# Shaping a minibinder against universal stress protein UspA

An exposed β-strand edge beside a patch of nonpolar side chains poses a double chemical problem: a binder must supply backbone hydrogen bonds to the strand while fitting its own side chains against the patch. Universal stress protein UspA, from Pseudomonadota, presented such a site to a 64-residue minibinder.

Target sequence: MYRILIAVDGSTGAEHAVQHAVRLSGECPALELHVINVQEPITAWEVRRSLRDEEIQAMQMSHGGDALRSARTRLEAAGLRYVPEVLVGPVAETILEYARKQACDQVVMGTRGLGAIHGLLVGSVAMKVLHLSEMPVTLVK

Starting binder: MSKLKDLDLSGAEAIVIFPPQETEDGYILKGTPADDPDNAVEVEVPKDEGYLRETLLEFFEALQ

Predicted structure:
Amino acid sequence: MYRILIAVDGSTGAEHAVQHAVRLSGECPALELHVINVQEPITAWEVRRSLRDEEIQAMQMSHGGDALRSARTRLEAAGLRYVPEVLVGPVAETILEYARKQACDQVVMGTRGLGAIHGLLVGSVAMKVLHLSEMPVTLVK
Amino acid sequence: MSKLKDLDLSGAEAIVIFPPQETEDGYILKGTPADDPDNAVEVEVPKDEGYLRETLLEFFEALQ
């Protein structure tokens, strides 16, 4: 069983990462897919004073679910099984901790996230994942 | 690092970047096109977090 973690954030880059994993599934019959979104903790006091922890959690799950929607649609259309998850924490570290806990063999992600501008490809999350990862990381255009 | 700009990664849809391998004098960074894993590029960098970070940025930019 070869385990791949796809990190998505709802961006075009994340969609390309999912497409790449679909292509890999045609070449690897024993593929286990994990698709995750990581939500940053909400620390702005204006928000926290206005909302209870339950409400913040629901908001994060809703935003995470939205970020996963395109990936789920594409994977289901391809007839692929996958494990979806929304996590909360520092993005790169949470991606890698999940990959370690699930014994993932590879991380797949886009070179750009939602914050990509100017044609620059410095995705801060992608760079940090590359720096910290103990497993191969596939970057998709 | 101009050497990374000469790498045969141009035109690749995706690249696999492997964890840095520590050596006596530094690190070895390895990358391959996802569709051609035999076409590996290896770059040795000094033991210095700044050089490691800059080299990783160049792999990232070479994918462009």

All structures and outcomes here were computed, and none was measured.

In the starting model, binder E13, I15 and I17 paired through their backbones with target K141, L139 and V137. A binder helix lay against target V122, M127, L130 and H131. Each step made one or two substitutions in the parent, meaning the best binder found up to that point.

## Step 1: L52I

The binder was first modified through L52I, and its predicted affinity held steady. L52, in the binder helix, had rested against target H131, which isoleucine scarcely reached. Weakening this contact seemed to cost little. The starting design remained the parent.

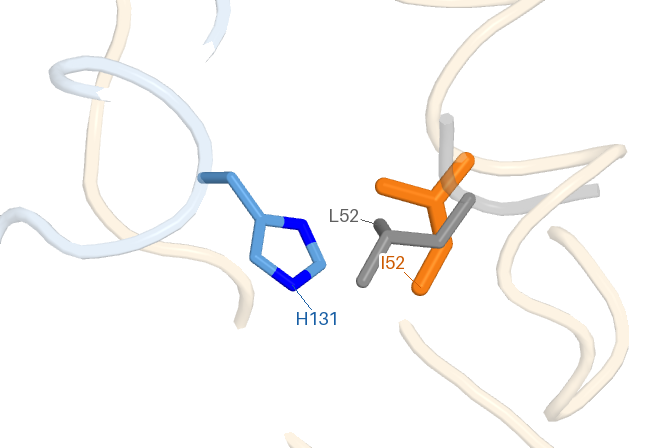
L52I beside target H131, with the old side chain in gray, the new one in orange and the target in blue. The close-ups each come from a single predicted structure, whose polar contacts are dashed; a bond that most other predictions lack is treated as absent in the text.

## Step 2: E49A and L56V

Following E49A and L56V, the complex was predicted to be about equally stable. Both shortened side chains on the binder helix. A49 largely withdrew from target H131, while V56 still met target M127 and L130; binder L57 lost its contact with M127. The helix apparently tolerated some trimming, but the pair was not adopted.

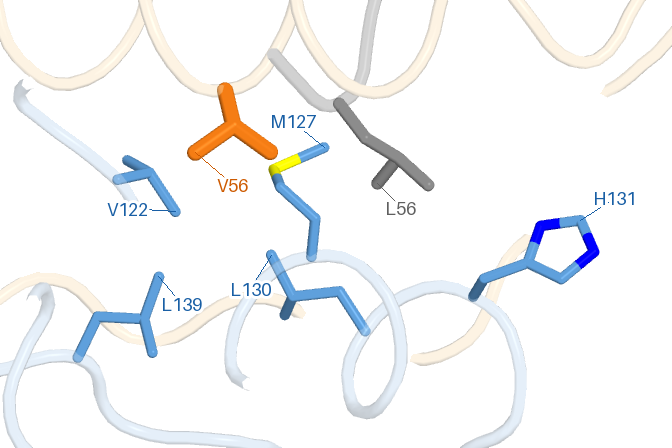
L56V with target V122, M127, L130, H131 and L139.

## Step 3: E49D and L63Y

Next came E49D with L63Y, which neither raised nor lowered the expected affinity appreciably. On the helix, the shorter aspartate only grazed target H131. Tyrosine reproduced both of leucine's interactions with target K141, a backbone hydrogen bond and a packing contact, so the larger side chain gained no new partner. The parent stood.

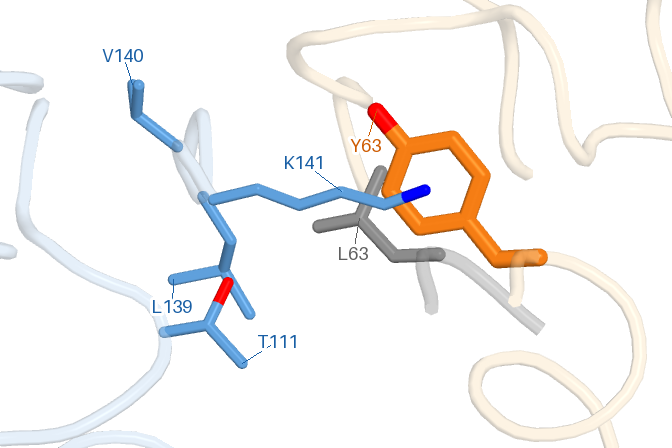
L63Y with target T111, L139, V140 and K141.

## Step 4: A14S and I17Y

For A14S with I17Y, the prediction was a decline in affinity from the parent. In the binder strand, A14 had touched target V140, and I17 had packed against target L130 while pairing with V137. The variant could not be placed reliably on the target. Added polarity or tyrosine's bulk may have disturbed the strand, but neither substitution was tested alone. Both were dropped.

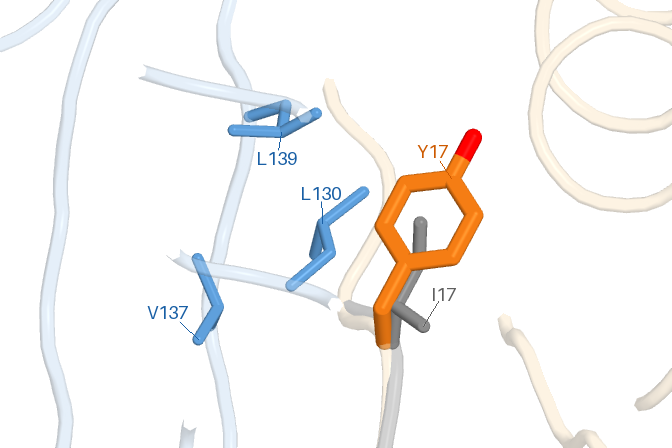
I17Y with target L130, V137 and L139.

## Step 5: I15S

I15S appeared to impair modelled binding severely. I15 had anchored the middle of the binder strand by backbone pairing with target L139, and the serine variant gave no dependable binding geometry. Serine offers the same backbone groups, so the loss probably arose from removing nonpolar bulk that held the strand in position. Isoleucine was retained.

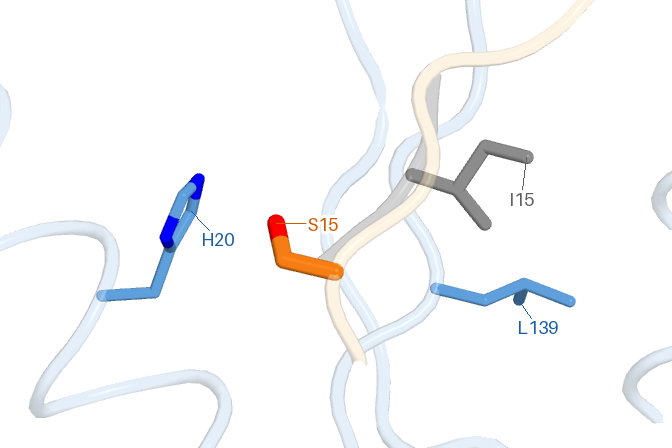
I15S with target H20 and L139.

## Step 6: A34L

When the binder was modified through A34L, its computed affinity stayed level. The alanine, in a binder loop, had only brushed target H20. Leucine packed against that histidine, and binder S10 gained a backbone hydrogen bond to target K141. Extra contacts thus brought no evident benefit, and the substitution was not kept.

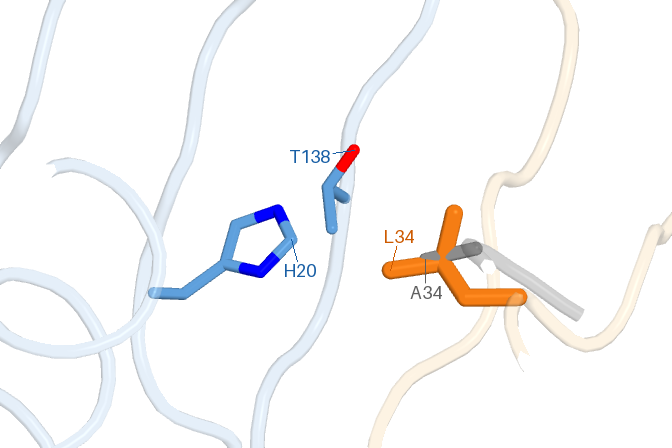
A34L with target H20 and T138.

## Step 7: F60V

Following F60V, the modelled complex was more stable. Phenylalanine had reached from the binder helix to target T111, V122 and L139, whereas valine touched only V122. Elsewhere on the helix, binder R53 gained contact with target H131. A smaller nonpolar side chain may have let the helix settle more comfortably on the target. This variant became the parent.

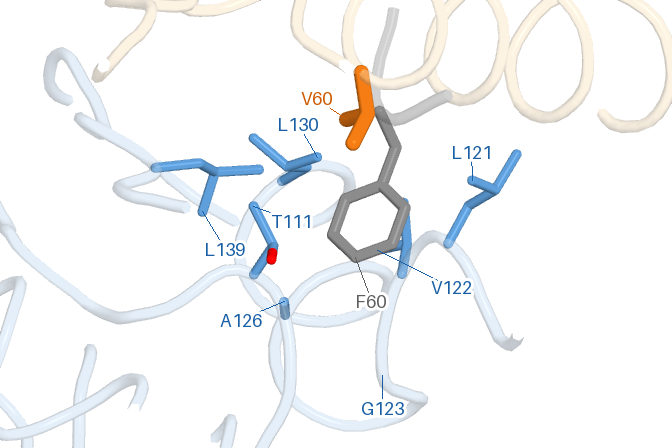
F60V among target residues including T111, L121, V122 and L139.

## Step 8: I15T and P19H

I15T and P19H were tried together, and predicted affinity fell far below the parent's. Binder I15 had paired with target L139, while P19, in the loop after the strand, had nestled against target E134, M135 and P136. No trustworthy arrangement emerged for the variant. Both substitutions introduced polar groups, but their effects could not be separated, and neither was carried forward.

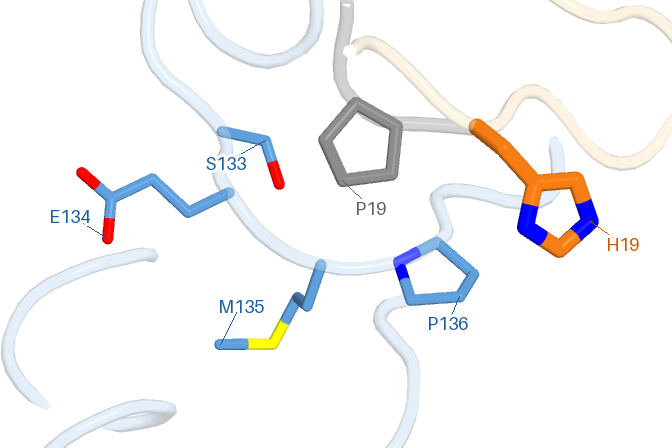
P19H with target S133, E134, M135 and P136.

## Step 9: L63Q

For L63Q, the computed affinity showed no real departure from the parent. Near the end of the helix, glutamine preserved the interactions with target K141 and added hydrogen bonds to target T111 and the L139 backbone. Binder E49 also bonded to target H131, while binder R53 and L57 lost contact with target H131 and V122, respectively. These losses, or the cost of stripping water from an amide, may have offset the new bonds. The parent was unchanged.

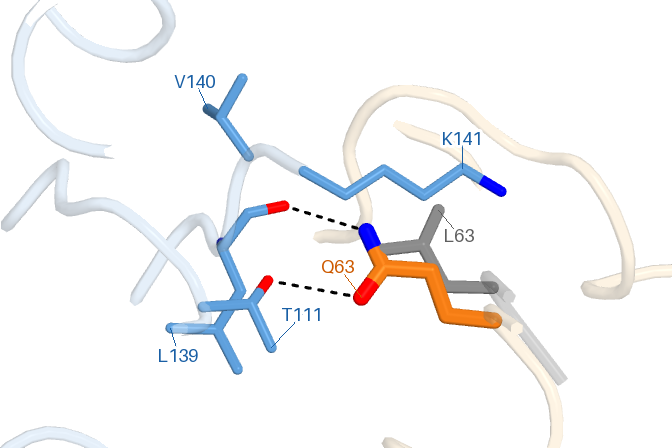
L63Q with target T111, L139, V140 and K141.

## Step 10: I15E

I15E was predicted to impair binding greatly. Where isoleucine had supported strand pairing with target L139, glutamate left the binder's placement uncertain. As with serine, a plausible explanation was that this position needed a hydrocarbon side chain, since a carboxylate is costly to shield from water. The substitution was discarded.

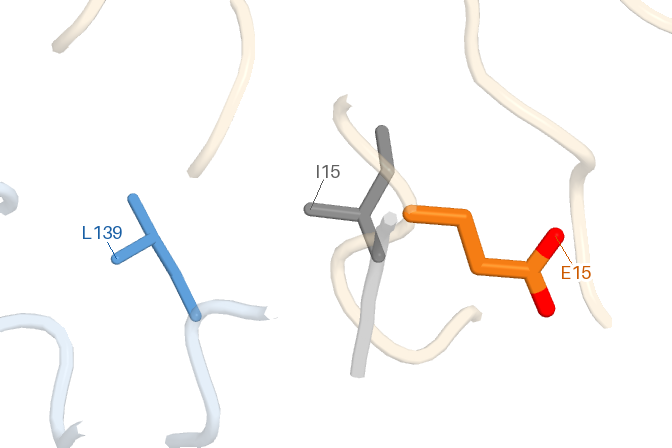
I15E with target L139.

## Step 11: R53N

With the binder modified through R53N, expected affinity held steady. Arginine had stretched from the helix across target M127 and H131. The shorter, neutral asparagine exchanged that packing for a hydrogen bond to H131, which suggested that a positive charge was unnecessary here. The parent kept R53.

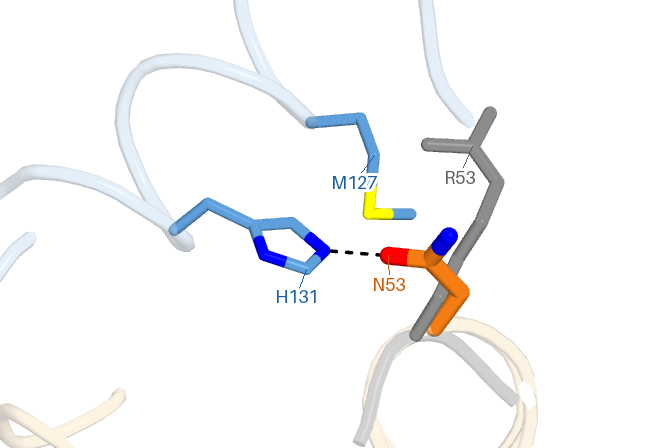
R53N with target M127 and H131.

## Step 12: I15R

Following I15R, the complex was computed to be less stable. Strand pairing with target L139 survived, but arginine brought a positive charge close to target K141. Binder A14 shifted from target V140 to H20, and binder L52 and R53 lost contact with target H131 and M127, respectively. Repulsion may have contributed, although glutamate's result argued against charge of either sign. Arginine's hydrocarbon stem perhaps explained its smaller penalty. It was not retained.

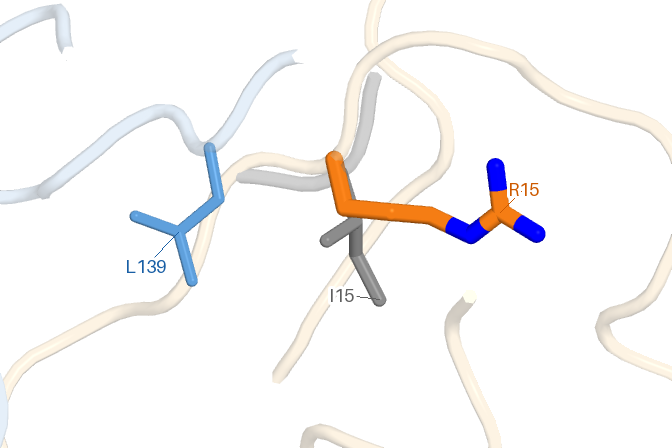
I15R with target L139.

## Step 13: R53Q

In the case of R53Q, predicted affinity was essentially neither raised nor lowered. Glutamine maintained the helix's contact with target M127 and gave up the one with H131. Arginine, asparagine and glutamine had now performed alike with different contacts, implying a permissive position. The parent stayed as it was.

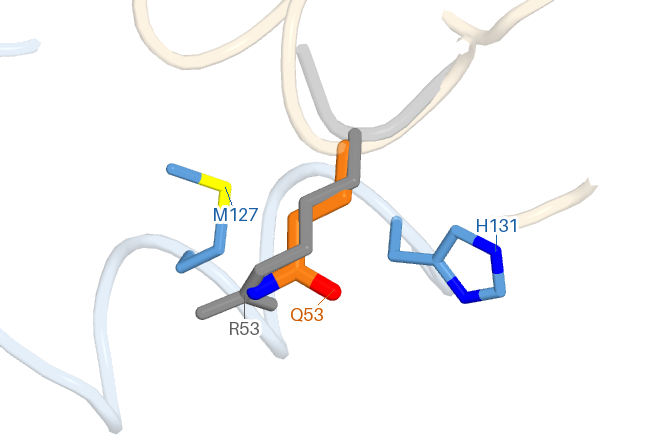
R53Q with target M127 and H131.

## Step 14: P19M

For P19M, the prediction was a steep decline in affinity. Methionine still touched target E134 but lost proline's contacts with M135 and P136. Farther away, binder R53 and L56 parted from target H131, and binder L63 lost its backbone hydrogen bond to target K141. Proline's ring restricts the backbone, so it may have shaped this loop in a way that seated the whole binder. P19 was kept.

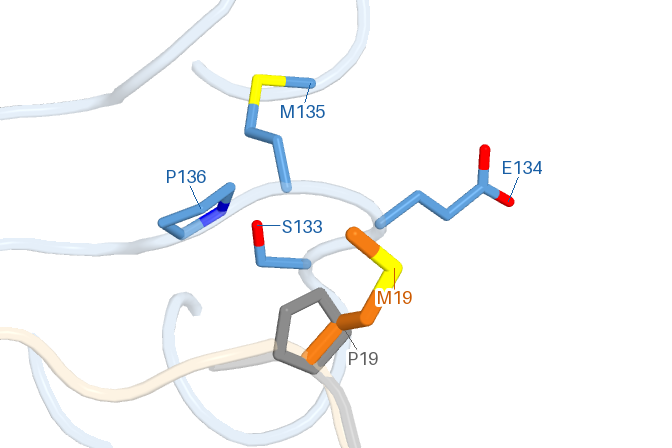
P19M with target S133, E134, M135 and P136.

## Step 15: L63F

L63F appeared to improve modelled binding. Phenylalanine kept leucine's packing and backbone hydrogen bond with target K141 and also reached target L139. Along the helix, binder V60 gained contact with L139, and binder E49 formed a hydrogen bond to target H131. The ring probably covered the nonpolar surface more fully. Tyrosine had brought no gain, but it carried a hydroxyl and was tested with E49D while F60 was still present. L63F joined F60V in the new parent.

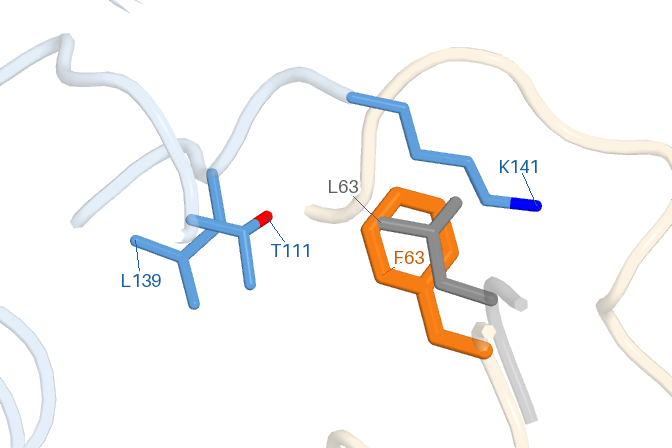
L63F with target T111, L139 and K141.

## Step 16: I15L and Y51E

The binder was next modified through I15L and Y51E, and its predicted affinity rose. Leucine preserved strand pairing with target L139, and neighbouring binder A14 gained contact with target H20. Helix position 51 made no persistent contact with the target as either tyrosine or glutamate. Leucine fitted the apparent need for nonpolar bulk at position 15, but the contacts did not reveal which substitution produced the gain. Both passed into the new parent.

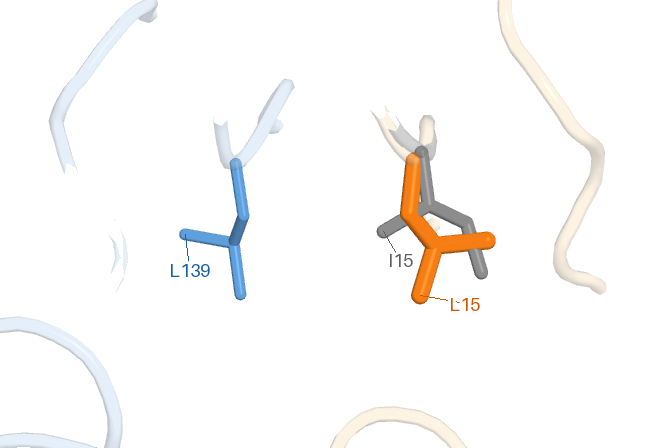
I15L with target L139.

## Step 17: P19F

Following P19F, the modelled complex was far less stable. Phenylalanine met target E134 and M135 but missed P136. Binder E13 lost its salt bridge to target R23, and binder A14 left target H20. Two larger nonpolar residues had now fared poorly in this loop, suggesting that hydrophobicity could not replace proline's compact, rigid shape. The parent was retained.

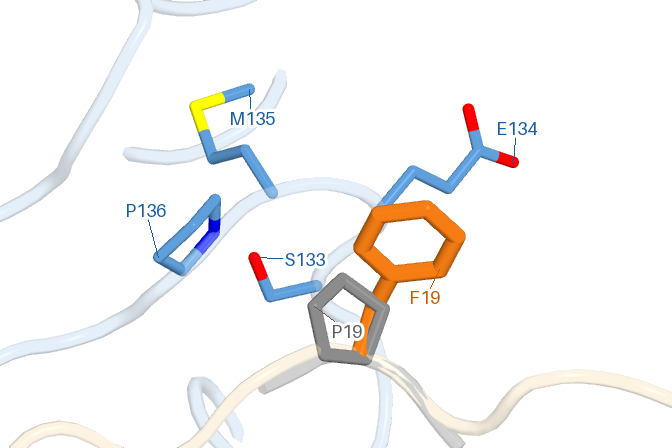
P19F with target S133, E134, M135 and P136.

## Step 18: L56Q

With L56Q, expected affinity was about the same as the parent's. Leucine had packed from the helix against target M127, L130 and H131. Glutamine instead formed hydrogen bonds to H131 and the L130 backbone, while binder L52 lost contact with H131. Polar bonding seemed roughly to repay the lost packing, and the substitution was not adopted.

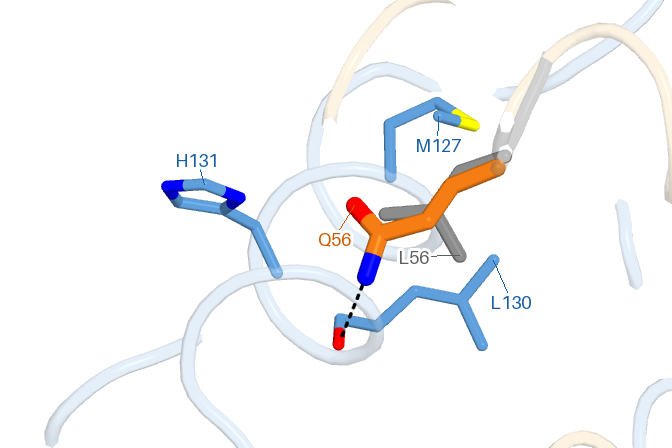
L56Q with target M127, L130 and H131.

## The resulting design

The best design was the one from step 16, carrying I15L, Y51E, F60V and L63F. It was predicted to bind far better than the starting design, and its interface was modelled with confidence.

Final binder: MSKLKDLDLSGAEALVIFPPQETEDGYILKGTPADDPDNAVEVEVPKDEGELRETLLEFVEAFQ

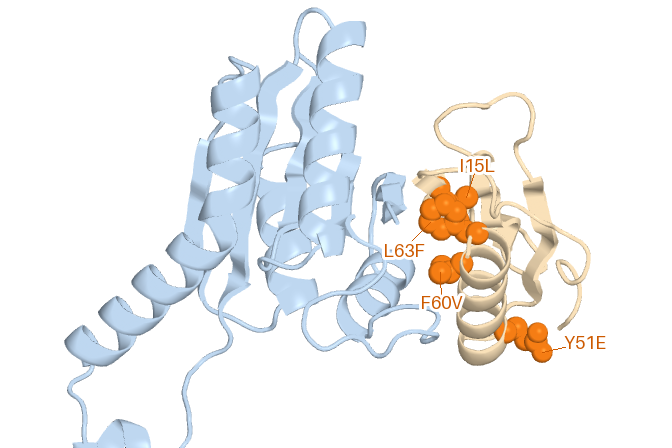
The final complex, with the target in pale blue, the binder in pale orange and side chains that differ from the start as orange spheres.

## What UspA asked of a binder

The predictions favored a binder strand paired with target V137, L139 and K141 and supported by nonpolar side chains. Binder position 15 did best with leucine or isoleucine, and position 19 with proline against target E134 to P136. The best model also retained binder A14 and I17, along with the salt bridge from binder E13 to target R23.

On the binder helix, the predictions favored a small nonpolar valine at 60, against target V122, and phenylalanine at 63, against target L139 and K141. Positions 49, 52, 53 and 56, around target M127 and H131, tolerated the alternatives tried.

The changes to avoid were polar or charged residues at binder position 15, larger replacements for P19, and the combination of A14S with I17Y. Additional hydrogen bonds or contacts did not by themselves ensure higher predicted affinity.